# Mutating a nanobody against a glutaredoxin family protein

The target was a glutaredoxin family protein from Verrucomicrobiota.

Target sequence: MKEKPIVYVKSGCPWCIEAEAYLKKKGIEYTVKEVRSDPAAMAEMVEISGQSKAPTMKLGGAVLADFGVEELVPFLAEQGVS

Starting nanobody, numbered sequentially along the chain: EVQLQASGGGLVQAGGSLRLSCAASGSVRSINTSAWYRQSPGKERELVAKSTVWGIYYADSVKGRFTISNDAAKNTVDLQMNSLKPEDTAVYYCNALVRLPRPGLKVIVDVWGQGTQVTVSS

Folding the sequences together gives this model.
Amino acid sequence: MKEKPIVYVKSGCPWCIEAEAYLKKKGIEYTVKEVRSDPAAMAEMVEISGQSKAPTMKLGGAVLADFGVEELVPFLAEQGVS
Amino acid sequence: EVQLQASGGGLVQAGGSLRLSCAASGSVRSINTSAWYRQSPGKERELVAKSTVWGIYYADSVKGRFTISNDAAKNTVDLQMNSLKPEDTAVYYCNALVRLPRPGLKVIVDVWGQGTQVTVSS
Repeated sequence: MKEKPIVYVKSGCPWCIEAEAYLKKKGIEYTVKEVRSDPAAMAEMVEISGQSKAPTMKLGGAVLADFGVEELVPFLAEQGVS
Repeated sequence: EVQLQASGGGLVQAGGSLRLSCAASGSVRSINTSAWYRQSPGKERELVAKSTVWGIYYADSVKGRFTISNDAAKNTVDLQMNSLKPEDTAVYYCNALVRLPRPGLKVIVDVWGQGTQVTVSS
């Protein structure tokens, strides 16, 4: 797989911390964009998801918005990432 | 599989009106952000109107003449075009963020419709 997920996060957010920990545990490479300190990253997250809650992940042609690890697991499976 | 279908284009005299409609079909829970773009021959596709949760944007060239609206019950996005001018001649495309019906998941995809031709004669 050559396409990396992009994960939009808010610093200090517990769900964001858990999501990154899960991705690292599974050895999944990803790009992170922090939206509190970067207005362009916030605008990007809203553009792709239609909402402003983090964490939000873009993976290929799909976006998982406002998620926890419980939602992340089945989303990754659906996208062919395990 | 989700598809957007744009319709309502055609030939119209300058000063006339057309209403474009964009309907989502397939497995769709809702339409979120939506937009209409247009492309004239030899030019880049340009944003005409965009509806978001924070507001509606119109390009300066259409402001006051075009109105974007949606119908959540029908999963459609419309563009009412009044006072049409020859420079409005273009292929019009709808685009939307579509929420898929996934229990417990907020899965969103970016979908484009096929173009519909609008030709405004002088």

All structures here were predicted, and each outcome reflects a computed assessment of the interface, not a measurement.

## CDR2 and the helix around target Glu47

The first candidate changed the binder's Trp54 to Leu, replacing a ring that rested against target Val46 and Ser52. Predicted affinity decreased relative to the starting design, which remained the reference. Leucine only grazed Val46, so in this pose it probably covered too little of the surface.

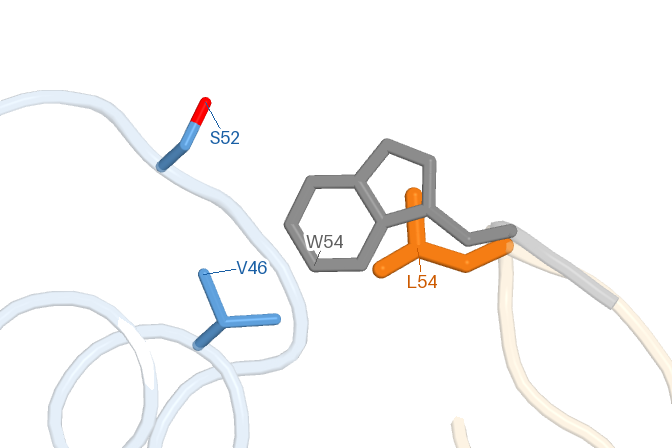
Trp54 to Leu near target Val46 and Ser52, with the old side chain in gray, the new one in orange and target residues in blue. Throughout, dashed lines are the polar contacts of just the one model drawn; only those that persist from model to model count as bonds in the text.

Next came Lys50 to Val, at a CDR2 position that formed a salt bridge with target Glu47. This candidate was far less likely to bind, by the model, and had no reliable placement on the target. Short, uncharged valine cannot pair with a glutamate, which suggests that the salt bridge helped anchor the nanobody.

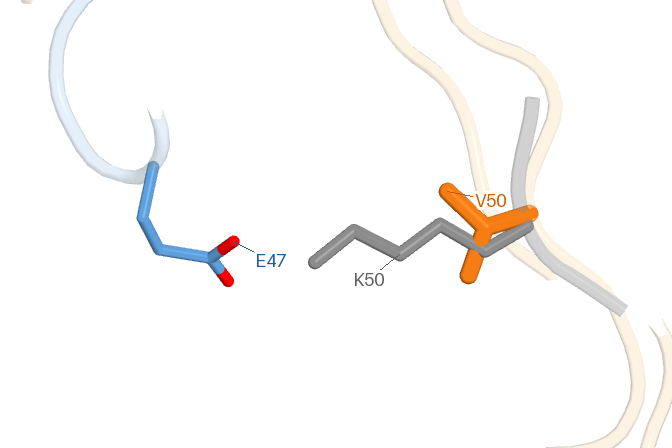
Lys50 to Val beside target Glu47, with the variant laid onto the earlier design's pose.

## CDR3 along the target's strand and the Glu71 helix

In CDR3, Val107 lay against target Phe75. Changing Val107 to Phe was strongly disfavored by the calculation, which yielded no dependable complex. Both side chains are hydrophobic, so the likely problem was size, with too little room for a ring.

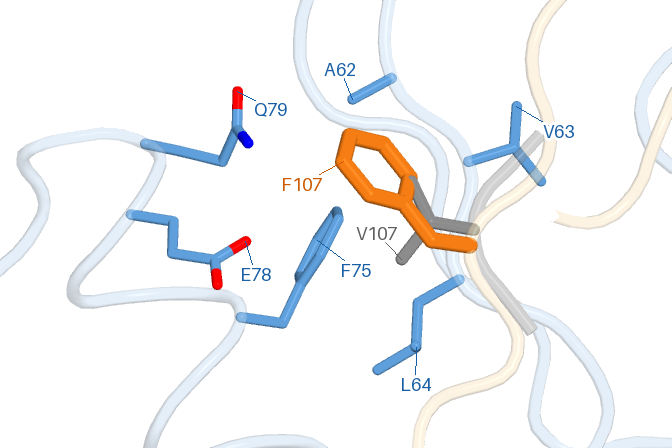
Val107 to Phe among target Ala62, Val63, Leu64, Phe75, Glu78 and Gln79.

Another candidate combined Leu105 to Ala with Lys106 to Tyr. Leu105 had touched target Glu71, while Lys106 lay against target Ala65, hydrogen bonded with it backbone to backbone, and formed a salt bridge with target Asp66. Predicted affinity was much lower, and the binding mode became uncertain. Lost nonpolar bulk, lost charge or both could have been responsible.

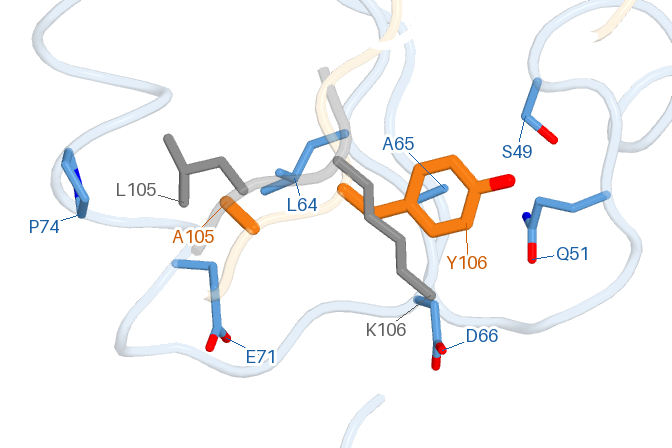
Leu105 to Ala and Lys106 to Tyr, with target residues including Leu64, Ala65, Asp66 and Glu71.

Lys106 to His altered only the partner of target Ala65 and Asp66. The candidate was predicted to bind worse. Histidine kept the backbone bond and the packing with Ala65, and the binder's Ile108 gained contact with target Val63, but the salt bridge disappeared. A shorter, mostly neutral side chain was apparently a poor substitute beside Asp66.

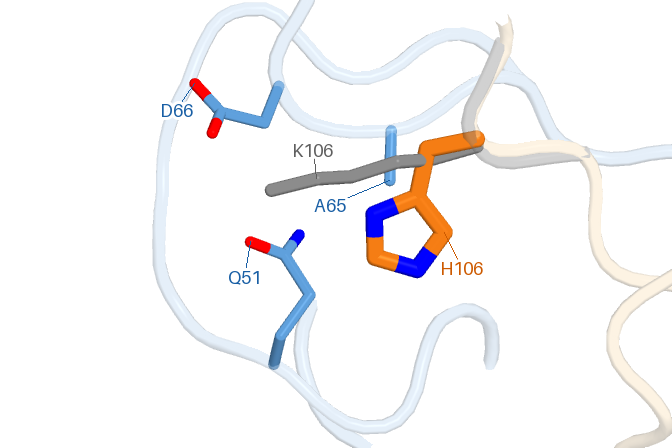
Lys106 to His near target Gln51, Ala65 and Asp66.

Lys106 to Glu reversed the charge facing target Asp66. Predicted affinity fell sharply, and the model could not settle on a complex. Repulsion between the carboxylates would explain why this cost more than histidine did.

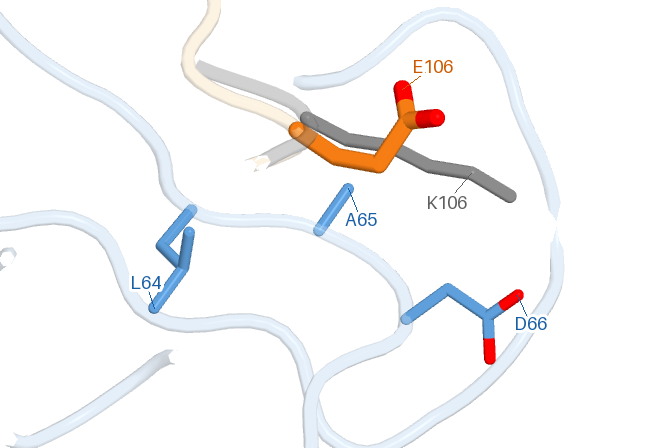
Lys106 to Glu beside target Leu64, Ala65 and Asp66.

Arg102 to Ser and Leu105 to Lys were tried together. Arg102 had lain against target Glu78 and formed a salt bridge with it, and Leu105 had met target Glu71. The pair was predicted to bind far worse, with no trustworthy pose. Serine gave up the salt bridge, and lysine brought a charge near target Leu64 and Pro74 as well as Glu71. Either mutation might have done the damage.

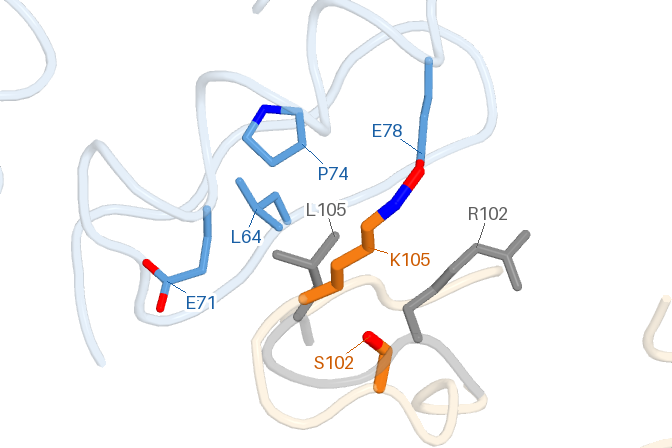
Arg102 to Ser and Leu105 to Lys, with target Leu64, Glu71, Pro74 and Glu78.

Lys106 to Pro replaced the residue that bonded to the backbone of target Ala65 and paired with Asp66. The calculation heavily disfavored it and left the docking unresolved. Proline lacks both a charge and a backbone NH, and its ring restricts the chain, so it may have disrupted the strand pairing along with the salt bridge.

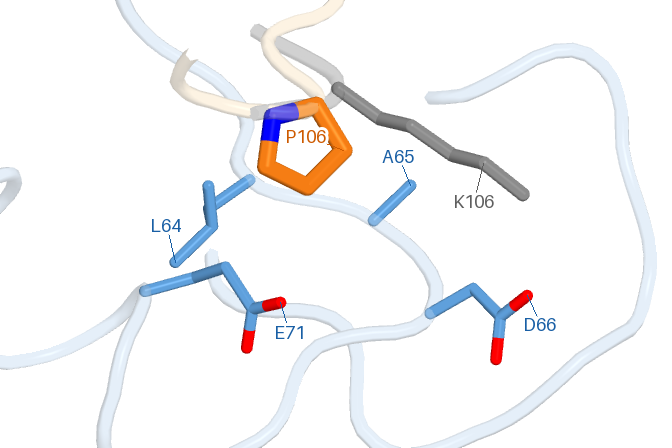
Lys106 to Pro near target Leu64, Ala65, Asp66 and Glu71.

Gly104 to His was then coupled with Lys106 to Thr. The glycine had only brushed target Glu71, whereas the lysine held Ala65 and Asp66. By the model, binding became much less likely, and no convincing arrangement emerged. Losing the charge at 106 fitted the earlier results, though the histidine may also have contributed.

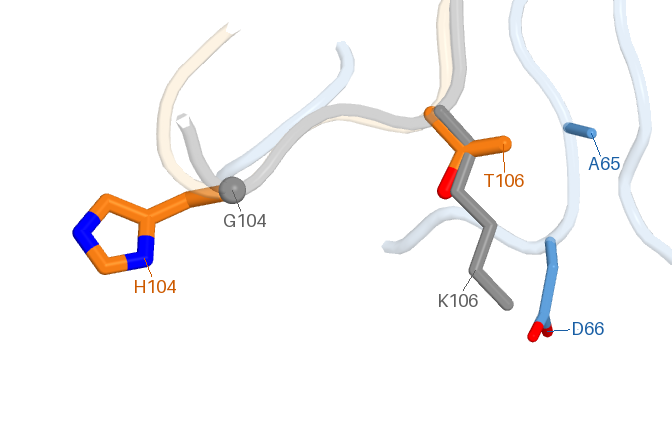
Gly104 to His and Lys106 to Thr, with target Ala65 and Asp66.

The next candidate carried Gly104 to Asp and Leu105 to Met, at neighbors that touched target Glu71, the glycine only faintly. Predicted affinity increased, and this became the reference. Asp104 still only brushed Glu71, but Met105 reached target Leu64, Pro74 and Phe75 as well as Glu71. Flexible methionine plausibly suited this largely nonpolar patch, although neither mutation was tested alone.

Contacts shifted elsewhere too. The binder's Thr33 gained a hydrogen bond to the backbone of target Glu47, Thr52 settled against that glutamate, and Trp54 reached target Ala43. Meanwhile, the binder's Leu97 lost target Ser49, and Val109 lost target Ala62.

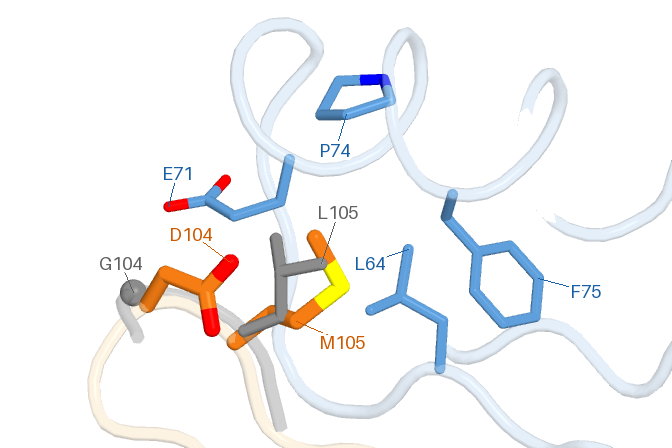
Gly104 to Asp and Leu105 to Met, with target Leu64, Glu71, Pro74 and Phe75.

## The surface around target Val46 and Ile48

Val53 to Pro changed a CDR2 residue that had only slight contact with target Val46. Predicted affinity was essentially unchanged, and the mutation was not kept. Proline sat more closely against Val46, and the binder's Asn32 gained a hydrogen bond to the backbone of target Ser49 and contact with Gly50. The contacts did not explain why this brought no benefit.

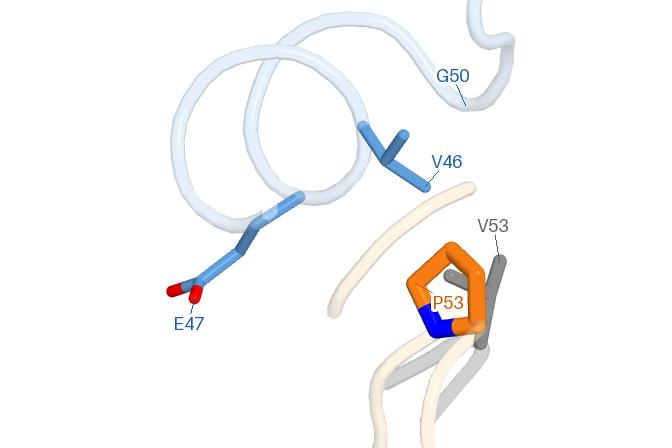
Val53 to Pro near target Val46, Glu47 and Gly50.

Leu97 to Lys came with Arg102 to Ile, altering the CDR3 partners of target Ile48 and Glu78, respectively. This candidate was far less likely to bind, by the model. Lys97 still lay against Ile48, but Ile102 made no lasting contact. The binder's Thr33, Thr52 and Trp54 lost their recently gained contacts, while Val109 regained target Ala62. The missing salt bridge and a charge beside hydrophobic Ile48 were both plausible causes.

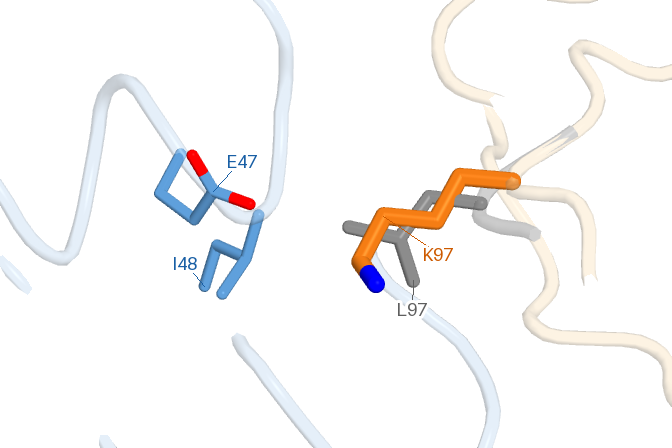
Leu97 to Lys beside target Glu47 and Ile48.

Trp54 to Leu was then tried on the reference containing Asp104 and Met105. Here the tryptophan touched target Ala43 and Val46 and hydrogen bonded to the Ala43 backbone. The candidate was predicted to bind better and became the reference.

Leucine lost that hydrogen bond but stayed against both residues. The binder's Asn32 bonded to the backbone of target Ser49, and both Asn32 and Val53 met target Gly50. The same mutation had been disfavored in the starting design, so the CDR3 changes may have shifted the pose enough for a smaller side chain to sit well.

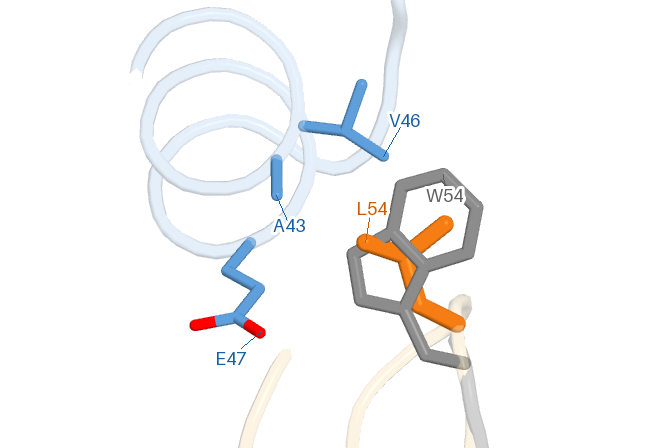
Trp54 to Leu with target Ala43, Val46 and Glu47.

Leu97 to Tyr and Val98 to Ile followed. Leu97 had rested on target Ile48, and Val98 had no persistent target contact. The calculation favored the pair, making it the new reference. Tyr97 kept Ile48 and extended to target Lys58 and Val63, while Ile98 stayed clear of the target and the binder's Val53 lost Gly50. A ring spanning helix and strand was the likelier explanation, but an indirect effect of Ile98 could not be excluded.

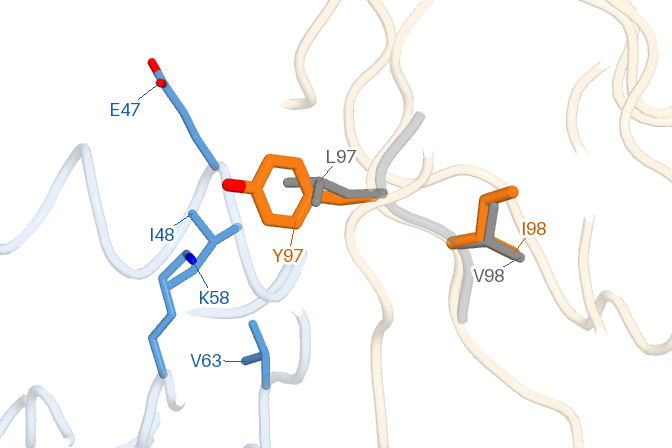
Leu97 to Tyr and Val98 to Ile, with target Glu47, Ile48, Lys58 and Val63.

## CDR1 and its neighboring loops

Ser30 to Lys in CDR1 and Arg99 to Gln in CDR3 replaced residues with no consistent target contact. Predicted affinity stayed about the same, and the reference was retained. Lys30 just reached target Gly50 and Gln99 engaged nothing, as might be expected of peripheral positions.

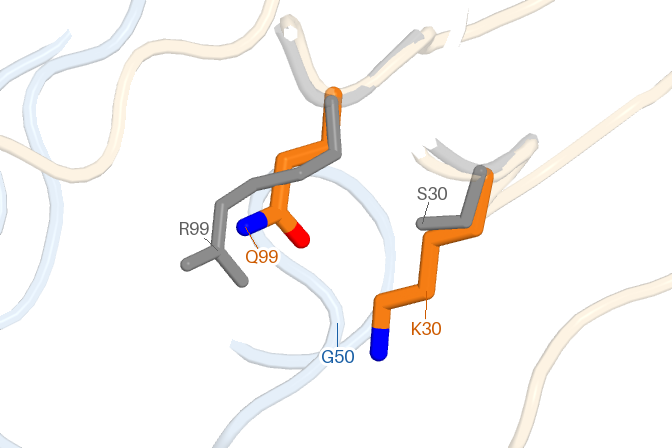
Ser30 to Lys and Arg99 to Gln, with target Gly50.

Leu54 to Phe was combined with Arg102 to Lys. In the reference, Leu54 touched target Ala43, Val46 and Glu47, and Arg102 paired with target Glu78. Predicted affinity was lower, so neither mutation was kept. Lys102 preserved the salt bridge, but Phe54 retained only Val46. The binder's Asn32 lost target Ser49 and Gly50, and Met105 lost target Pro74. The rigid ring may have fitted the helix less well, though the lysine could have shared responsibility.

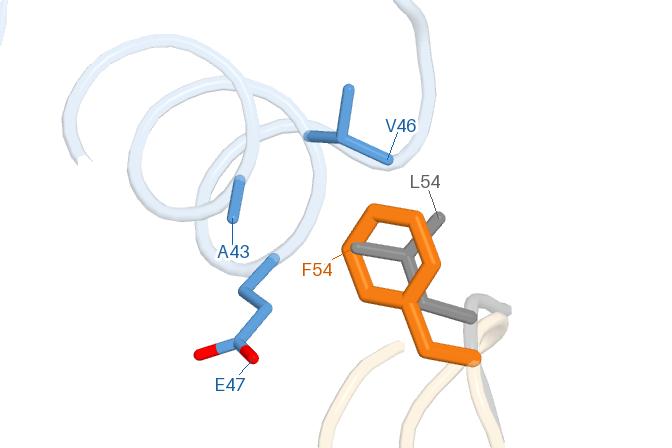
Leu54 to Phe near target Ala43, Val46 and Glu47.

Asn32 to Thr was paired with Asp110 to Gly. Asn32 had bonded to the backbone of target Ser49 and touched Gly50, while Asp110 lay against target Gly61 and shared a backbone hydrogen bond with it. Predicted affinity decreased steeply, and the nanobody adopted a different pose. Thr32 made no stable contact, and Gly110 bonded to the backbone of target Ala65 instead. Threonine's shorter reach or glycine's flexibility may have let the loops slip out of register.

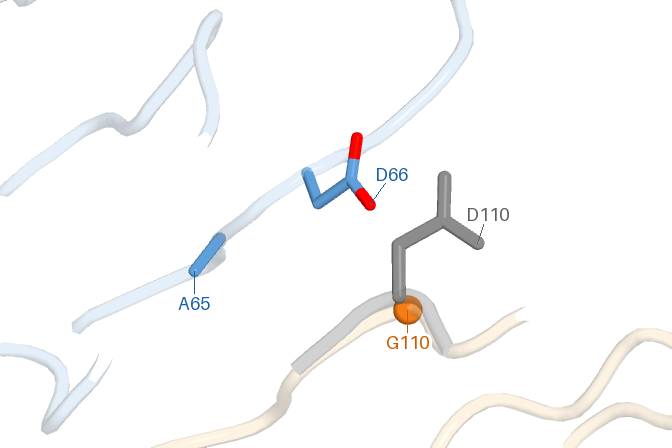
Asp110 to Gly near target Ala65 and Asp66, with the old binder laid onto the new pose.

## What this target wants from a binder

The best design carried Trp54 to Leu, Leu97 to Tyr, Val98 to Ile, Gly104 to Asp and Leu105 to Met. It was predicted to bind far better than the starting nanobody, with a confidently modelled interface.

Final sequence: EVQLQASGGGLVQAGGSLRLSCAASGSVRSINTSAWYRQSPGKERELVAKSTVLGIYYADSVKGRFTISNDAAKNTVDLQMNSLKPEDTAVYYCNAYIRLPRPDMKVIVDVWGQGTQVTVSS

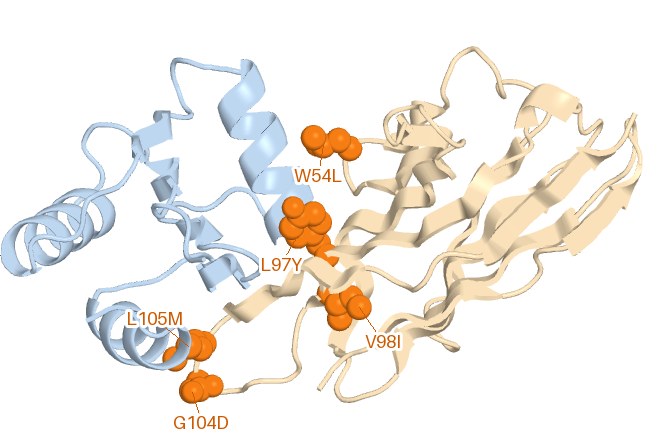
The whole final complex, with the target in pale blue, the binder in pale orange and side chains that differ from the start as orange spheres.

The predictions favored positive side chains facing the target's acids: binder Lys50 at Glu47, Lys106 at Asp66 and Arg102 at Glu78. Single mutations supported both lysines, whereas Arg102 was only ever changed alongside another residue.

The favored pose also paired CDR3 with the target's backbone, through binder Lys106 at Ala65, Ile108 at Val63 and Asp110 at Gly61. In CDR1, Asn32 and Thr33 bonded to the backbone of target Ser49 and Glu47.

For packing, the calculation favored designs with flexible methionine at binder position 105 against target Leu64, Glu71 and Pro74, and tyrosine at 97 across target Ile48, Lys58 and Val63, though each arrived with a second mutation. Leucine at 54 suited target Ala43, Val46 and Glu47 only after the CDR3 changes, so a rejected mutation can deserve another try in a new background.

The predictions argued against removing the positive charges, placing an acid or proline at binder position 106, crowding 107 with a ring, or changing Asn32 and Asp110 together to threonine and glycine.